The target is a helicase from Bacteroidota, or possibly one domain of it, and its sequence is: MQEIEIINQNLDKEDLLNKLSLSKIRINDYAKLIFDFPTFNYKNSEHKITIAQLTLSSLGLKNGGSFGEIEKAMKSNNFDFCPLEFAPYIRLYYQSQKPSEIIVKNQHPQDSILIFSKPLIMDDNFPKGFYIRNIENTLWLRAYICSDDYFWKPETEIILRIKPCS
The starting nanobody, with residues counted straight along the chain, is: QVQLQESGGGLVQAGGSLRLSCAASGIIEDIDQGAWYRQTPGKQRERIAIIYSDGETFYVDSVKGRFTISRDDAKNTMYLQMNSLIPEDTAVYYCNLYLGEDDERLGFWGRGTQVTVSS

Backbone model:
């Protein structure tokens, strides 16, 4: 498991969106809803976090899991939620992400990566968090809406924060 | 408005078979993920079978080999074939479907259908 350090650049909304655009990273309408939400914290988060990318099966979820099952498994393995405000910086770090095939609808494309974060509000009709993908050599930072009981496949790739202290 | 309708429940003798159906109406989006749950009085709802958009399936041990989940995407319908039924299978069975496009994984639930297995 490779540990990666992500630096908070403390960009405000306009500077963040401009940096994404200059890097040719697109965002969807659900991501815009998170960026426009009044309590989304662009600044004053931790200076940096350490993250890891892993599958749900390697986290111990051999048959996959729901949001709550993933949360329980991550806590049992010294992981935590990624702060939502770090997702754009994670996207900016992962610019070598491989393109996926465009043959499926209504699910994360192959090689997409879920950034597992605590939602801003407890409403299944509001974006729960972000994921990243590369479709036709276009890098995306996307947000999604999802019921808590949706069952994620064991091969789902996720990014979790590594707890800073032992 | 998406609505789910379960059918095929009822009373059956132990050793018998039932086929449950879950039909979605109100939209023509593809099924992403489907699942069957069951619940006995006083217990938590148990997820017993899942089918993914790629056709991959998962079953809990208590039904593996006896129950088969399947889907017909052209009809927006999911099925549960239940064979070799035992009295412990008596429960209300609920279907759960995820229908949506793009970045949506919103679940819809049926009202449930009673399955009663007599000895």
């Amino acid at each position: 498991m490779q540990e990666i350090e992500i630096i908070n650049q403390n960009l405000d909304k306009e500077d963040l969106l401009n940096k994404l655009s200059l890097s040719k990273i697109r965002i969807n309408d659900y991501a815009k809803l998170i960026f426009d939400f009044p309590t989304f914290n662009y600044k004053n988060s931790e200076h940096k976090i350490t993250i890891a990318q892993l599958t749900l099966s390697s986290l111990g979820l051999k048959n996959g899991g729901s949001f709550g099952e993933i949360e329980k498994a991550m806590k049992s393995n010294n992981f935590d939620f990624c702060p939502l405000e770090f997702a754009p910086y994670i996207r900016l770090y992962y610019q070598s992400q491989k393109p996926s095939e465009i043959i499926v609808k209504n699910q994360h494309p192959q090689d997409s990566i879920l950034i597992f974060s605590k939602p801003l509000i407890m409403d299944d009709n509001f974006p729960k968090g972000f994921y990243i993908r590369n479709i036709e050599n276009t890098l995306w930072l996307r947000a999604y809406i999802c019921s808590d009981d949706y069952f994620w496949k064991p091969e789902t790739e996720i990014i979790l924060r590594i707890k800073p202290c032992s | 408005q998406v609505q789910l309708q379960e059918s095929g429940g009822g009373l059956v003798q132990a050793g018998g078979s039932l086929r449950l159906s879950c039909a979605a109406s109100g939209i023509i989006e593809d099924i992403d993920q489907g699942a069957w749950y069951r619940q006995t009085p006083g217990k938590q709802r148990e997820r017993i079978a899942i089918i993914y958009s790629d056709g991959e399936t998962f079953y809990v041990d208590s039904v593996k080999g006896r129950f088969t989940i399947s889907r017909d995407d052209a009809k927006n319908t999911m099925y549960l074939q239940m064979n070799s039924l035992i009295p412990e299978d008596t429960a209300v069975y609920y279907c759960n479907l995820y229908l949506g496009e793009d970045d949506e994984r919103l679940g819809f639930w049926g009202r449930g259908t009673q399955v009663t297995v007599s000895s």
Nobody has measured binding here; the structures and the effects of every change are computed by a structure prediction model.

In the first round, three substitutions go in together: Phe58→Tyr in CDR2, and Gly100→Val and Arg105→Tyr in CDR3. Phe58 rests against the target's Asn63, and Gly100 offers only a backbone hydrogen bond to Asn106. Arg105 does more: its side chain hydrogen-bonds to His108 and to the backbone of Gln107, and lies against His108, Cys146 and Tyr150. With all three applied, binding to the target is presumably enhanced, so this becomes the baseline. Tyr58 now meets Pro154 and hydrogen-bonds to Glu155, Val100 touches Gln107, and Tyr105 keeps a hydrogen bond to His108 and its place against Tyr150. An aromatic ring with a hydroxyl plausibly suits that mixed surface, though the three effects can't be separated.

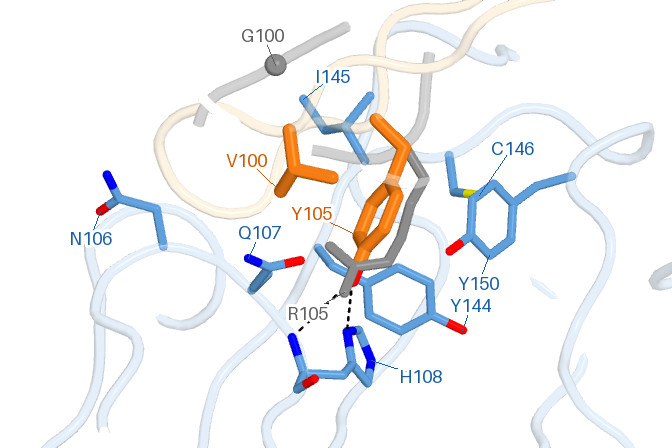
Arg105→Tyr and Gly100→Val, with the old side chains in gray, the new ones in orange and target residues, including His108, Cys146 and Tyr150, in blue. In every panel, a dashed line is a polar contact in that particular model; a bond that most other predictions lack is treated as absent in the text.

Next come Gln33→Leu in CDR1, Ile50→Val in CDR2 and Tyr105→Phe in CDR3. In the baseline, the Gln33 side chain hydrogen-bonds to the target's Tyr150 and to the backbone of Phe151, Ile50 sits against Phe151, and Tyr105 has the contacts we've just seen. The binder is changed by all three, and what follows for binding is, by prediction, severe impairment. The baseline stays. Leu33 and Val50 still touch Phe151, and Phe105 gains neighbors such as Pro109 and Trp152, but the side-chain hydrogen bonds at 33 and 105 are gone. The whole binder also shifts, and Asp54 and Glu56 lose their salt bridges to Lys153. Lost polarity is a likely contributor, but we can't say which substitution matters most.

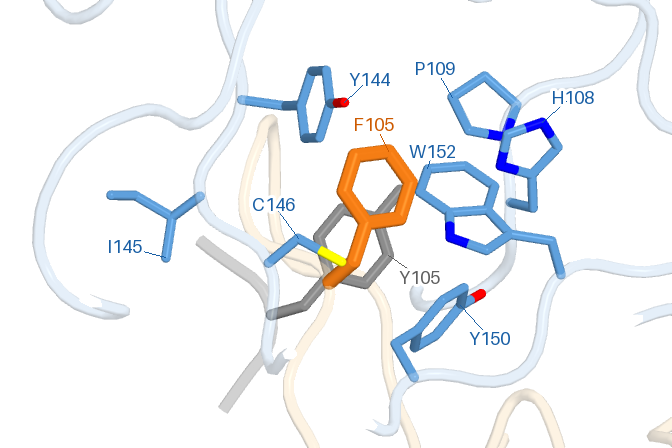
Tyr105→Phe, near His108, Pro109, Tyr150 and Trp152 of the target.

This round has a single substitution, Glu104→Arg in CDR3. Glu104 hydrogen-bonds to the target's Tyr30 and lies against Tyr30 and Ile145. The binder is altered by a reversal of charge, and its grip on the target is thereby tightened, according to the model. Arg104 joins the baseline. It keeps both neighbors and trades the hydrogen bond to Tyr30 for one to Asn125, perhaps because the longer side chain reaches further.

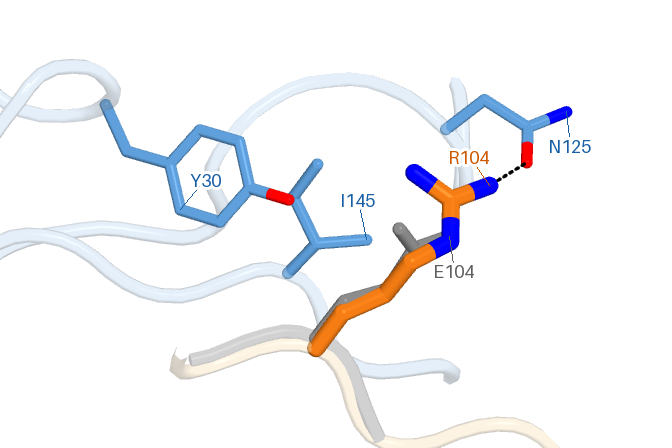
Glu104→Arg, with Tyr30, Asn125 and Ile145 of the target.

Now we try Gln33→Met, Asp102→Glu and Tyr105→Met together. Gln33 and Tyr105 bring the hydrogen bonds already described, while Asp102, in CDR3, only grazes the target's Tyr30 and Asn106. With these applied, binding to the target is presumably much reduced, and the baseline holds. Glu102 actually gains a salt bridge with Arg142. Met33 still covers Tyr150 and Phe151, and Met105 still covers His108, Cys146 and Tyr150, but neither side chain keeps a hydrogen bond. My inference is that greasy contact alone doesn't replace the lost polar contacts, and the new salt bridge doesn't make up for them.

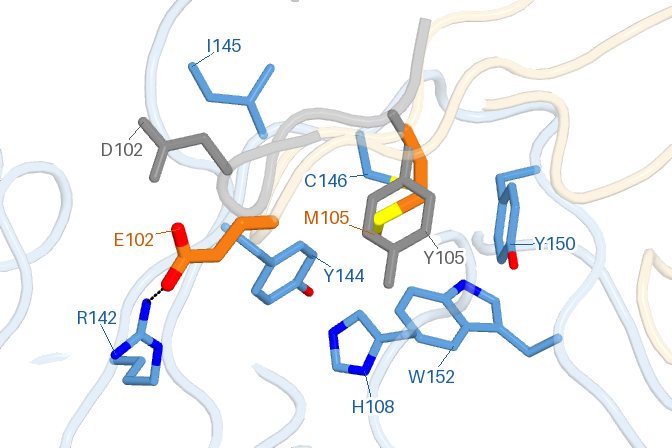
Tyr105→Met and Asp102→Glu, near His108, Arg142, Tyr150 and Trp152 of the target.

We stay in CDR3 with Val100→Asp, Asp103→Tyr and Arg104→Gly. Val100 touches the target's Gln107, and Arg104 has its bond to Asn125. Asp103 is the busy one: a salt bridge with Arg142, hydrogen bonds to Asn28 and Tyr131, and backbone pairing with Asn106 and Ile145. The binder is changed by all three, and what follows for binding is a large predicted impairment. We return to the baseline. Asp100, Tyr103 and Gly104 are all left with only marginal contact. Losing the negative charge beside Arg142 probably hurts, but losing Arg104 may too.

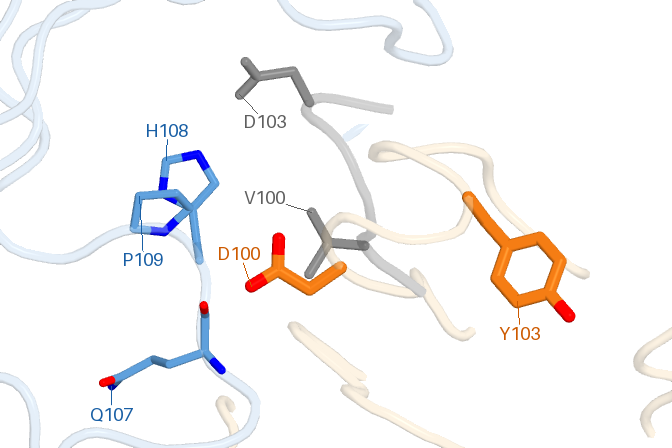
Asp103→Tyr and Val100→Asp, with the old binder laid onto the new pose, near Gln107, His108 and Pro109 of the target.

The next pair is Tyr52→Arg in CDR2 and Asp103→Gln in CDR3. The Tyr52 side chain hydrogen-bonds to the backbone of the target's Phe151 and rests against Lys153; Asp103 is as before. The binder is altered at both sites, and its grip on the target is predicted to be greatly loosened. The baseline is unchanged. Arg52 still leans on Lys153, now positive beside positive, and Gln103 keeps just the hydrogen bond to Tyr131. Asp54 also loses its salt bridge with Lys153. Charge looks unfavorable at both positions, though the pair doesn't tell us how to share the blame.

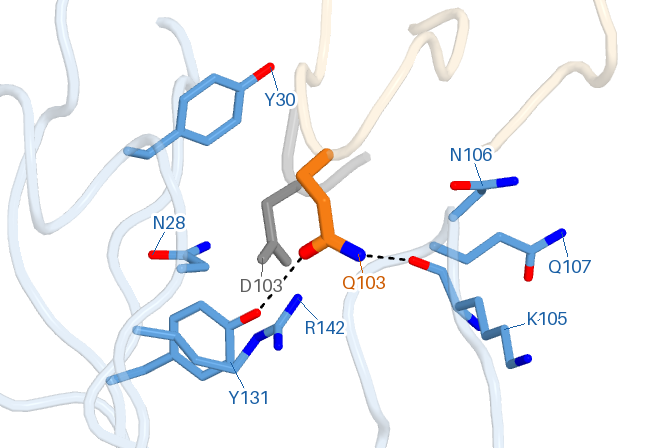
Asp103→Gln, near Asn28, Tyr30, Tyr131 and Arg142 of the target.

Position 52 returns in this round as Tyr52→Leu, alongside Asp32→Gly in CDR1. Asp32 hydrogen-bonds to the target's Tyr150 and lies against its ring; Tyr52 still has its bond to the Phe151 backbone. With both applied, binding to the target is presumably enhanced, and both enter the baseline. Gly32 does almost nothing at the interface. Leu52 nestles against Gln107, Phe151 and Lys153, Ser53 gains a side-chain hydrogen bond to the backbone of Lys105, and Asp54 leaves Lys153 for Val104. A compact greasy side chain plausibly suits the surface around Phe151, but the benefit belongs to the pair.

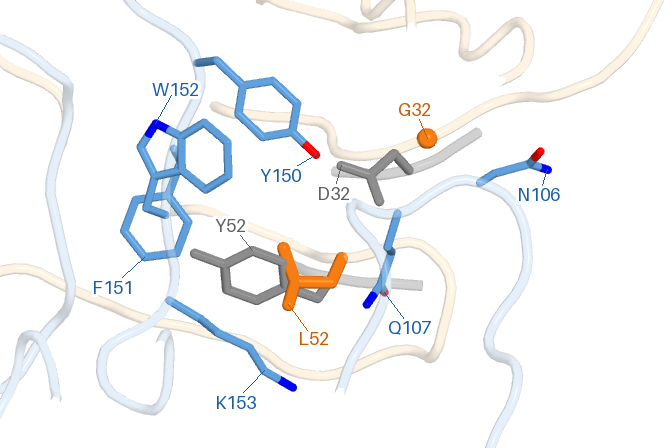
Tyr52→Leu and Asp32→Gly, near Gln107, Tyr150, Phe151 and Lys153 of the target.

Here is a cleaner test: Asp103→Asn, alone. In the baseline Asp103 still holds the target's Arg142, Asn28 and Tyr131, and pairs through its backbone with Ile145. The binder is changed by this one substitution, and what follows for binding is a predicted impairment. Asp103 stays. Asn103 keeps only its contact with Tyr30, and nearby Asp102 loses its own salt bridge to Arg142. The two side chains are nearly the same size, so the missing negative charge is the likely reason.

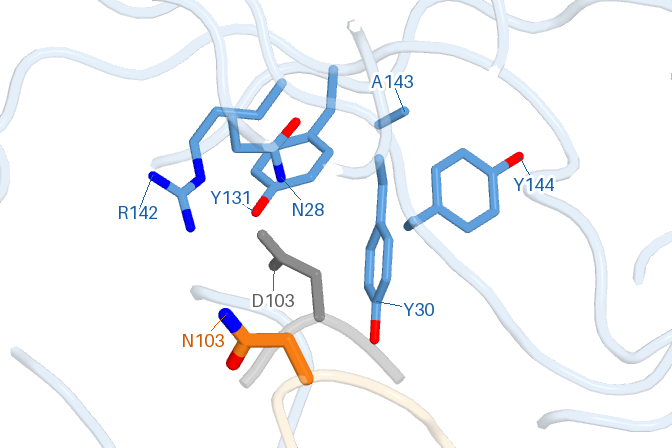
Asp103→Asn, with Asn28, Tyr30, Tyr131 and Arg142 of the target.

Suppose the charge is kept: Asp103→Glu, together with Tyr98→Trp, also in CDR3. The Tyr98 side chain hydrogen-bonds to the target's Ser147 and to the backbone of Tyr150, and rests on Tyr150. The binder is altered at both places, and its grip on the target is thereby loosened, again as a prediction. The baseline stands. Glu103 retains the salt bridge and the bond to Tyr131 but loses Asn28. Trp98 touches Asp149 and Tyr150 without either hydrogen bond. The missing hydroxyl at 98 may explain part of this; the longer acid at 103 may explain some as well.

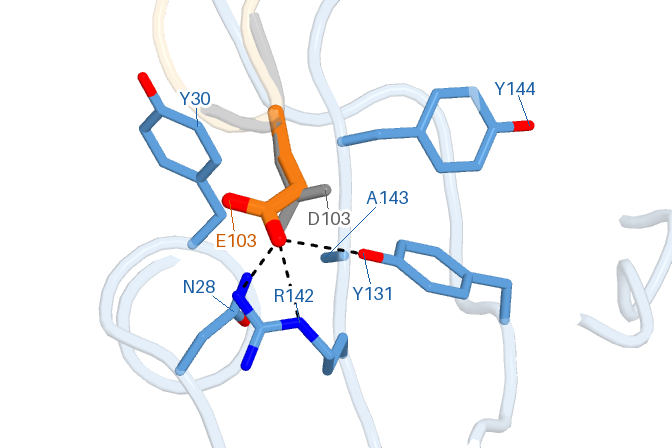
Asp103→Glu, with Asn28, Tyr30, Tyr131 and Arg142 of the target.

Three more substitutions come together: Gly32→Ser, Gln33→Arg and Tyr98→Arg. Gly32 is almost idle, Gln33 hydrogen-bonds to the backbone of the target's Phe151, and Tyr98 has its bonds to Ser147 and the Tyr150 backbone. With these applied, binding to the target is presumably much reduced, and we keep the baseline. The model doesn't settle on a reliable placement for this binder, so there are no new contacts to interpret. Two added positive charges may fit poorly here, but that is only a guess.

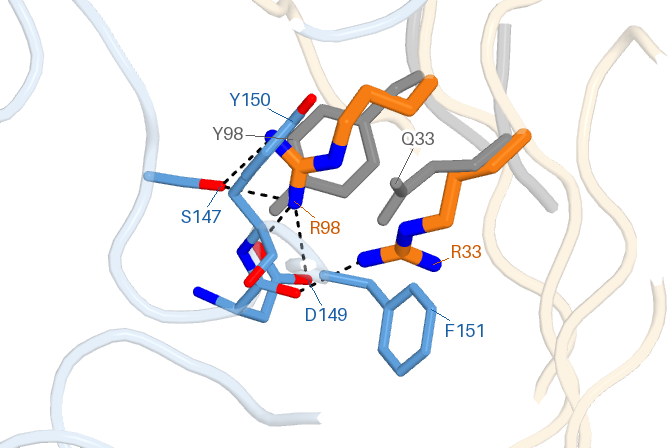
Tyr98→Arg and Gln33→Arg, near Ser147, Asp149, Tyr150 and Phe151 of the target.

A single substitution in CDR2 follows, Tyr59→Ser. Tyr59 sits at the rim, just brushing the target's Asn63. The binder is changed by a considerable loss of bulk, and what follows for binding is no net effect, as far as the model can tell. The baseline keeps Tyr59. Ser59 brushes Asn63 in the same way, so there was probably little contact to lose.

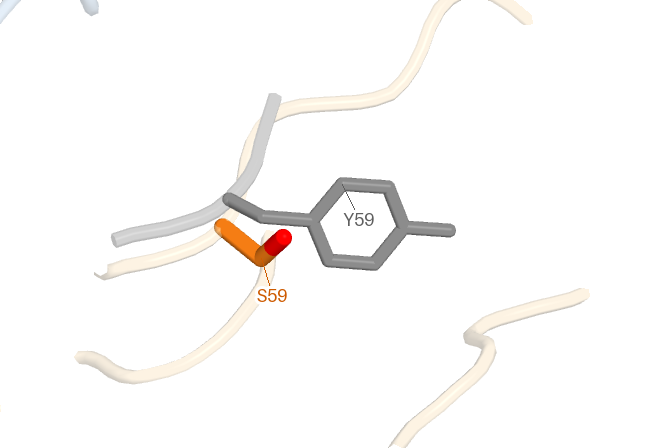
Tyr59→Ser, with no target residue close enough to be drawn.

Now Ile50→Met, Ser53→Trp and Tyr105→Val. Ile50 rests on the target's Phe151. Ser53 is small but well connected, with side-chain hydrogen bonds to Gln107 and the Lys105 backbone, and a backbone bond to Gln107. Tyr105 has His108, Tyr144, Cys146 and Tyr150 around it. The binder is altered at all three, and its grip on the target is predicted to be greatly loosened. The baseline remains. Met50 still meets Phe151, Trp53 keeps one hydrogen bond to Gln107, and Val105 loses His108 altogether. Val is probably too small and nonpolar to replace Tyr105, while Trp53 may add to the damage.

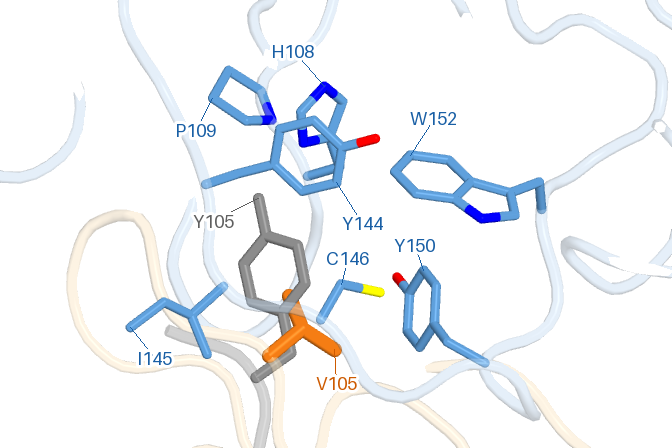
Tyr105→Val, near His108, Tyr144, Cys146 and Tyr150 of the target.

The next three are Asp30→Val in CDR1, with Tyr98→Phe and Tyr105→Gln in CDR3. Asp30 hardly meets the target's Asn106; the two tyrosines carry the contacts we know. With these applied, binding to the target is presumably reduced, so none is kept. Val30 gains contact with Asn106. Phe98 covers Ser147, Asp149 and Tyr150 but has no hydrogen bond, and Gln105 reaches only Tyr150 with its side chain. The likely cost is a lost hydroxyl at 98 and a lost ring at 105, in unknown proportion.

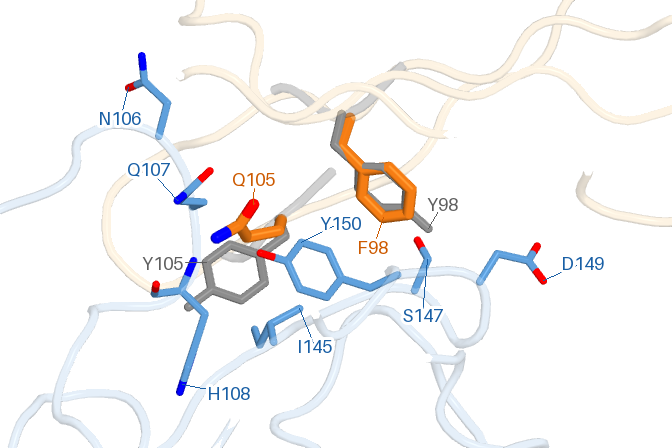
Tyr105→Gln and Tyr98→Phe, near His108, Ser147, Asp149 and Tyr150 of the target.

One substitution again: Asp102→Trp. In this baseline, Asp102 makes a salt bridge with the target's Arg142. The binder is changed by swapping that acid for a large ring, and what follows for binding is, by prediction, no net effect. Asp102 stays in the baseline. Trp102 has no lasting contact with the target. Perhaps the salt bridge is expendable because neighboring Asp103 also holds Arg142.

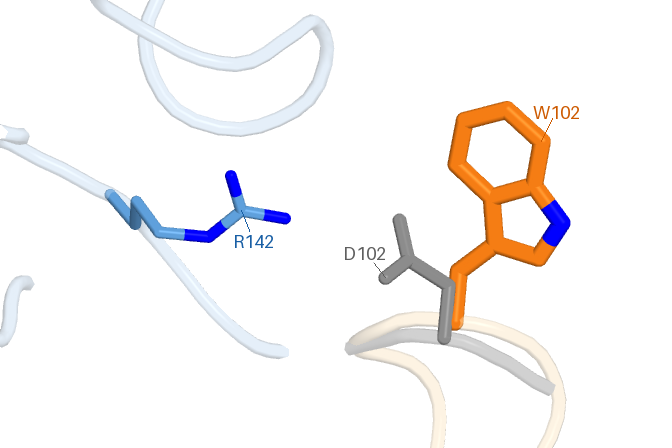
Asp102→Trp, with Arg142 of the target.

Back in CDR2, Ile50→Phe is tried alone. Ile50 has one partner, the target's Phe151. The binder is altered by a bigger, aromatic side chain, and its grip on the target is thereby loosened, the model suggests. Ile50 stays. Phe50 still rests on Phe151, so the contacts don't explain the loss; crowding is possible, but nothing here shows it.

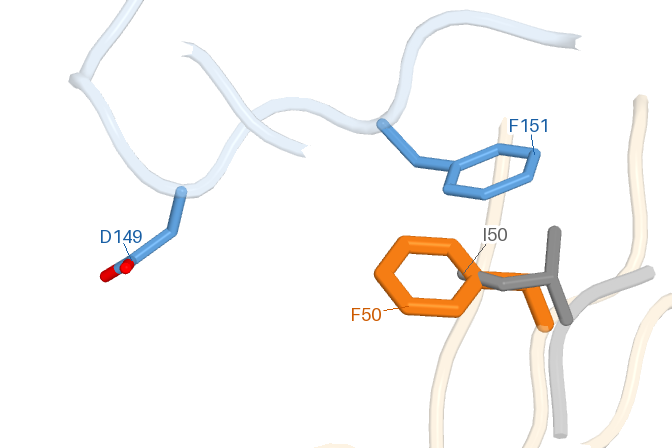
Ile50→Phe, with Asp149 and Phe151 of the target.

This round pairs Tyr58→Asn with Tyr105→Phe. Tyr58 lies against the target's Asn63, Phe151, Lys153 and Pro154 and hydrogen-bonds to Glu155; Tyr105 hydrogen-bonds to His108. With both applied, binding to the target is presumably reduced, and the baseline is left as it was. Asn58 retains only a faint touch on Asn63. Phe105 still covers His108, Cys146 and Tyr150, without the hydrogen bond. The small polar side chain at 58 probably gives up too much surface, and the missing hydroxyl at 105 may add to that.

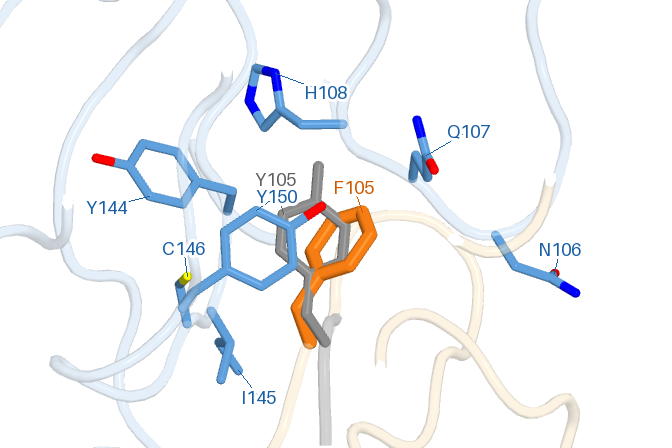
Tyr105→Phe, near Gln107, His108, Cys146 and Tyr150 of the target.

That was the last round, and the best design overall is the baseline set when Gly32 and Leu52 came in. It is predicted to bind far better than the starting nanobody, and its sequence is: QVQLQESGGGLVQAGGSLRLSCAASGIIEDIGQGAWYRQTPGKQRERIAIILSDGETYYVDSVKGRFTISRDDAKNTMYLQMNSLIPEDTAVYYCNLYLVEDDRYLGFWGRGTQVTVSS

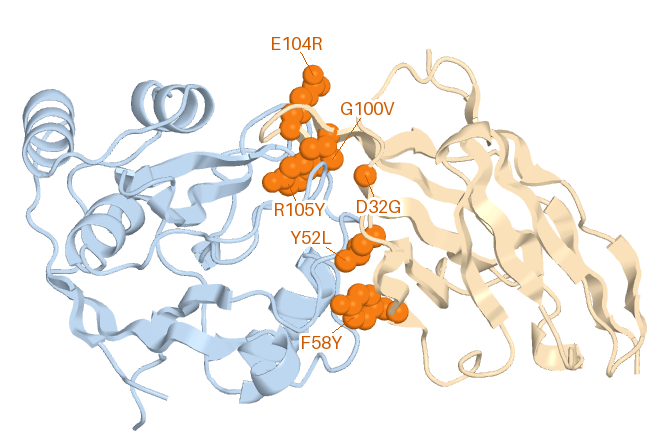
The whole final complex, with the target in pale blue, the binder in pale orange and the side chains that differ from the start as orange spheres.

So what does this target want from a binder? The predictions favor an acid at 103, facing Arg142, Asn28 and Tyr131. Asn alone weakens the design there, and Gln, Tyr and Glu all sit in losing combinations, so Asp looks like the best choice. Next to it, Arg104 is favored over Glu, with Asn125 in reach.

At 105, they favor Tyr, a ring that can also hydrogen-bond to His108. Phe, Met, Val and Gln all appear in weaker designs, though never alone. Tyr98 tells a similar story beside Ser147 and Tyr150: Trp, Phe and Arg all come with losses, again in company.

Around Phe151, the predictions favor Ile at 50 over Phe, and Leu at 52, with the caution that Leu52 arrived together with Gly32. Gln33 is worth keeping for its hydrogen bond to the Phe151 backbone, and Tyr58 for its reach across to Pro154 and Glu155; the evidence for both comes from combinations. Positions 59 and 102 look tolerant, at least to the single changes tried.

What to avoid, then, is removing the negative charge facing Arg142, placing a positive side chain next to Lys153, and trading hydrogen-bonding side chains at the center for purely greasy ones. The first has a single-substitution test behind it; the other two are reasonable readings of mixed rounds.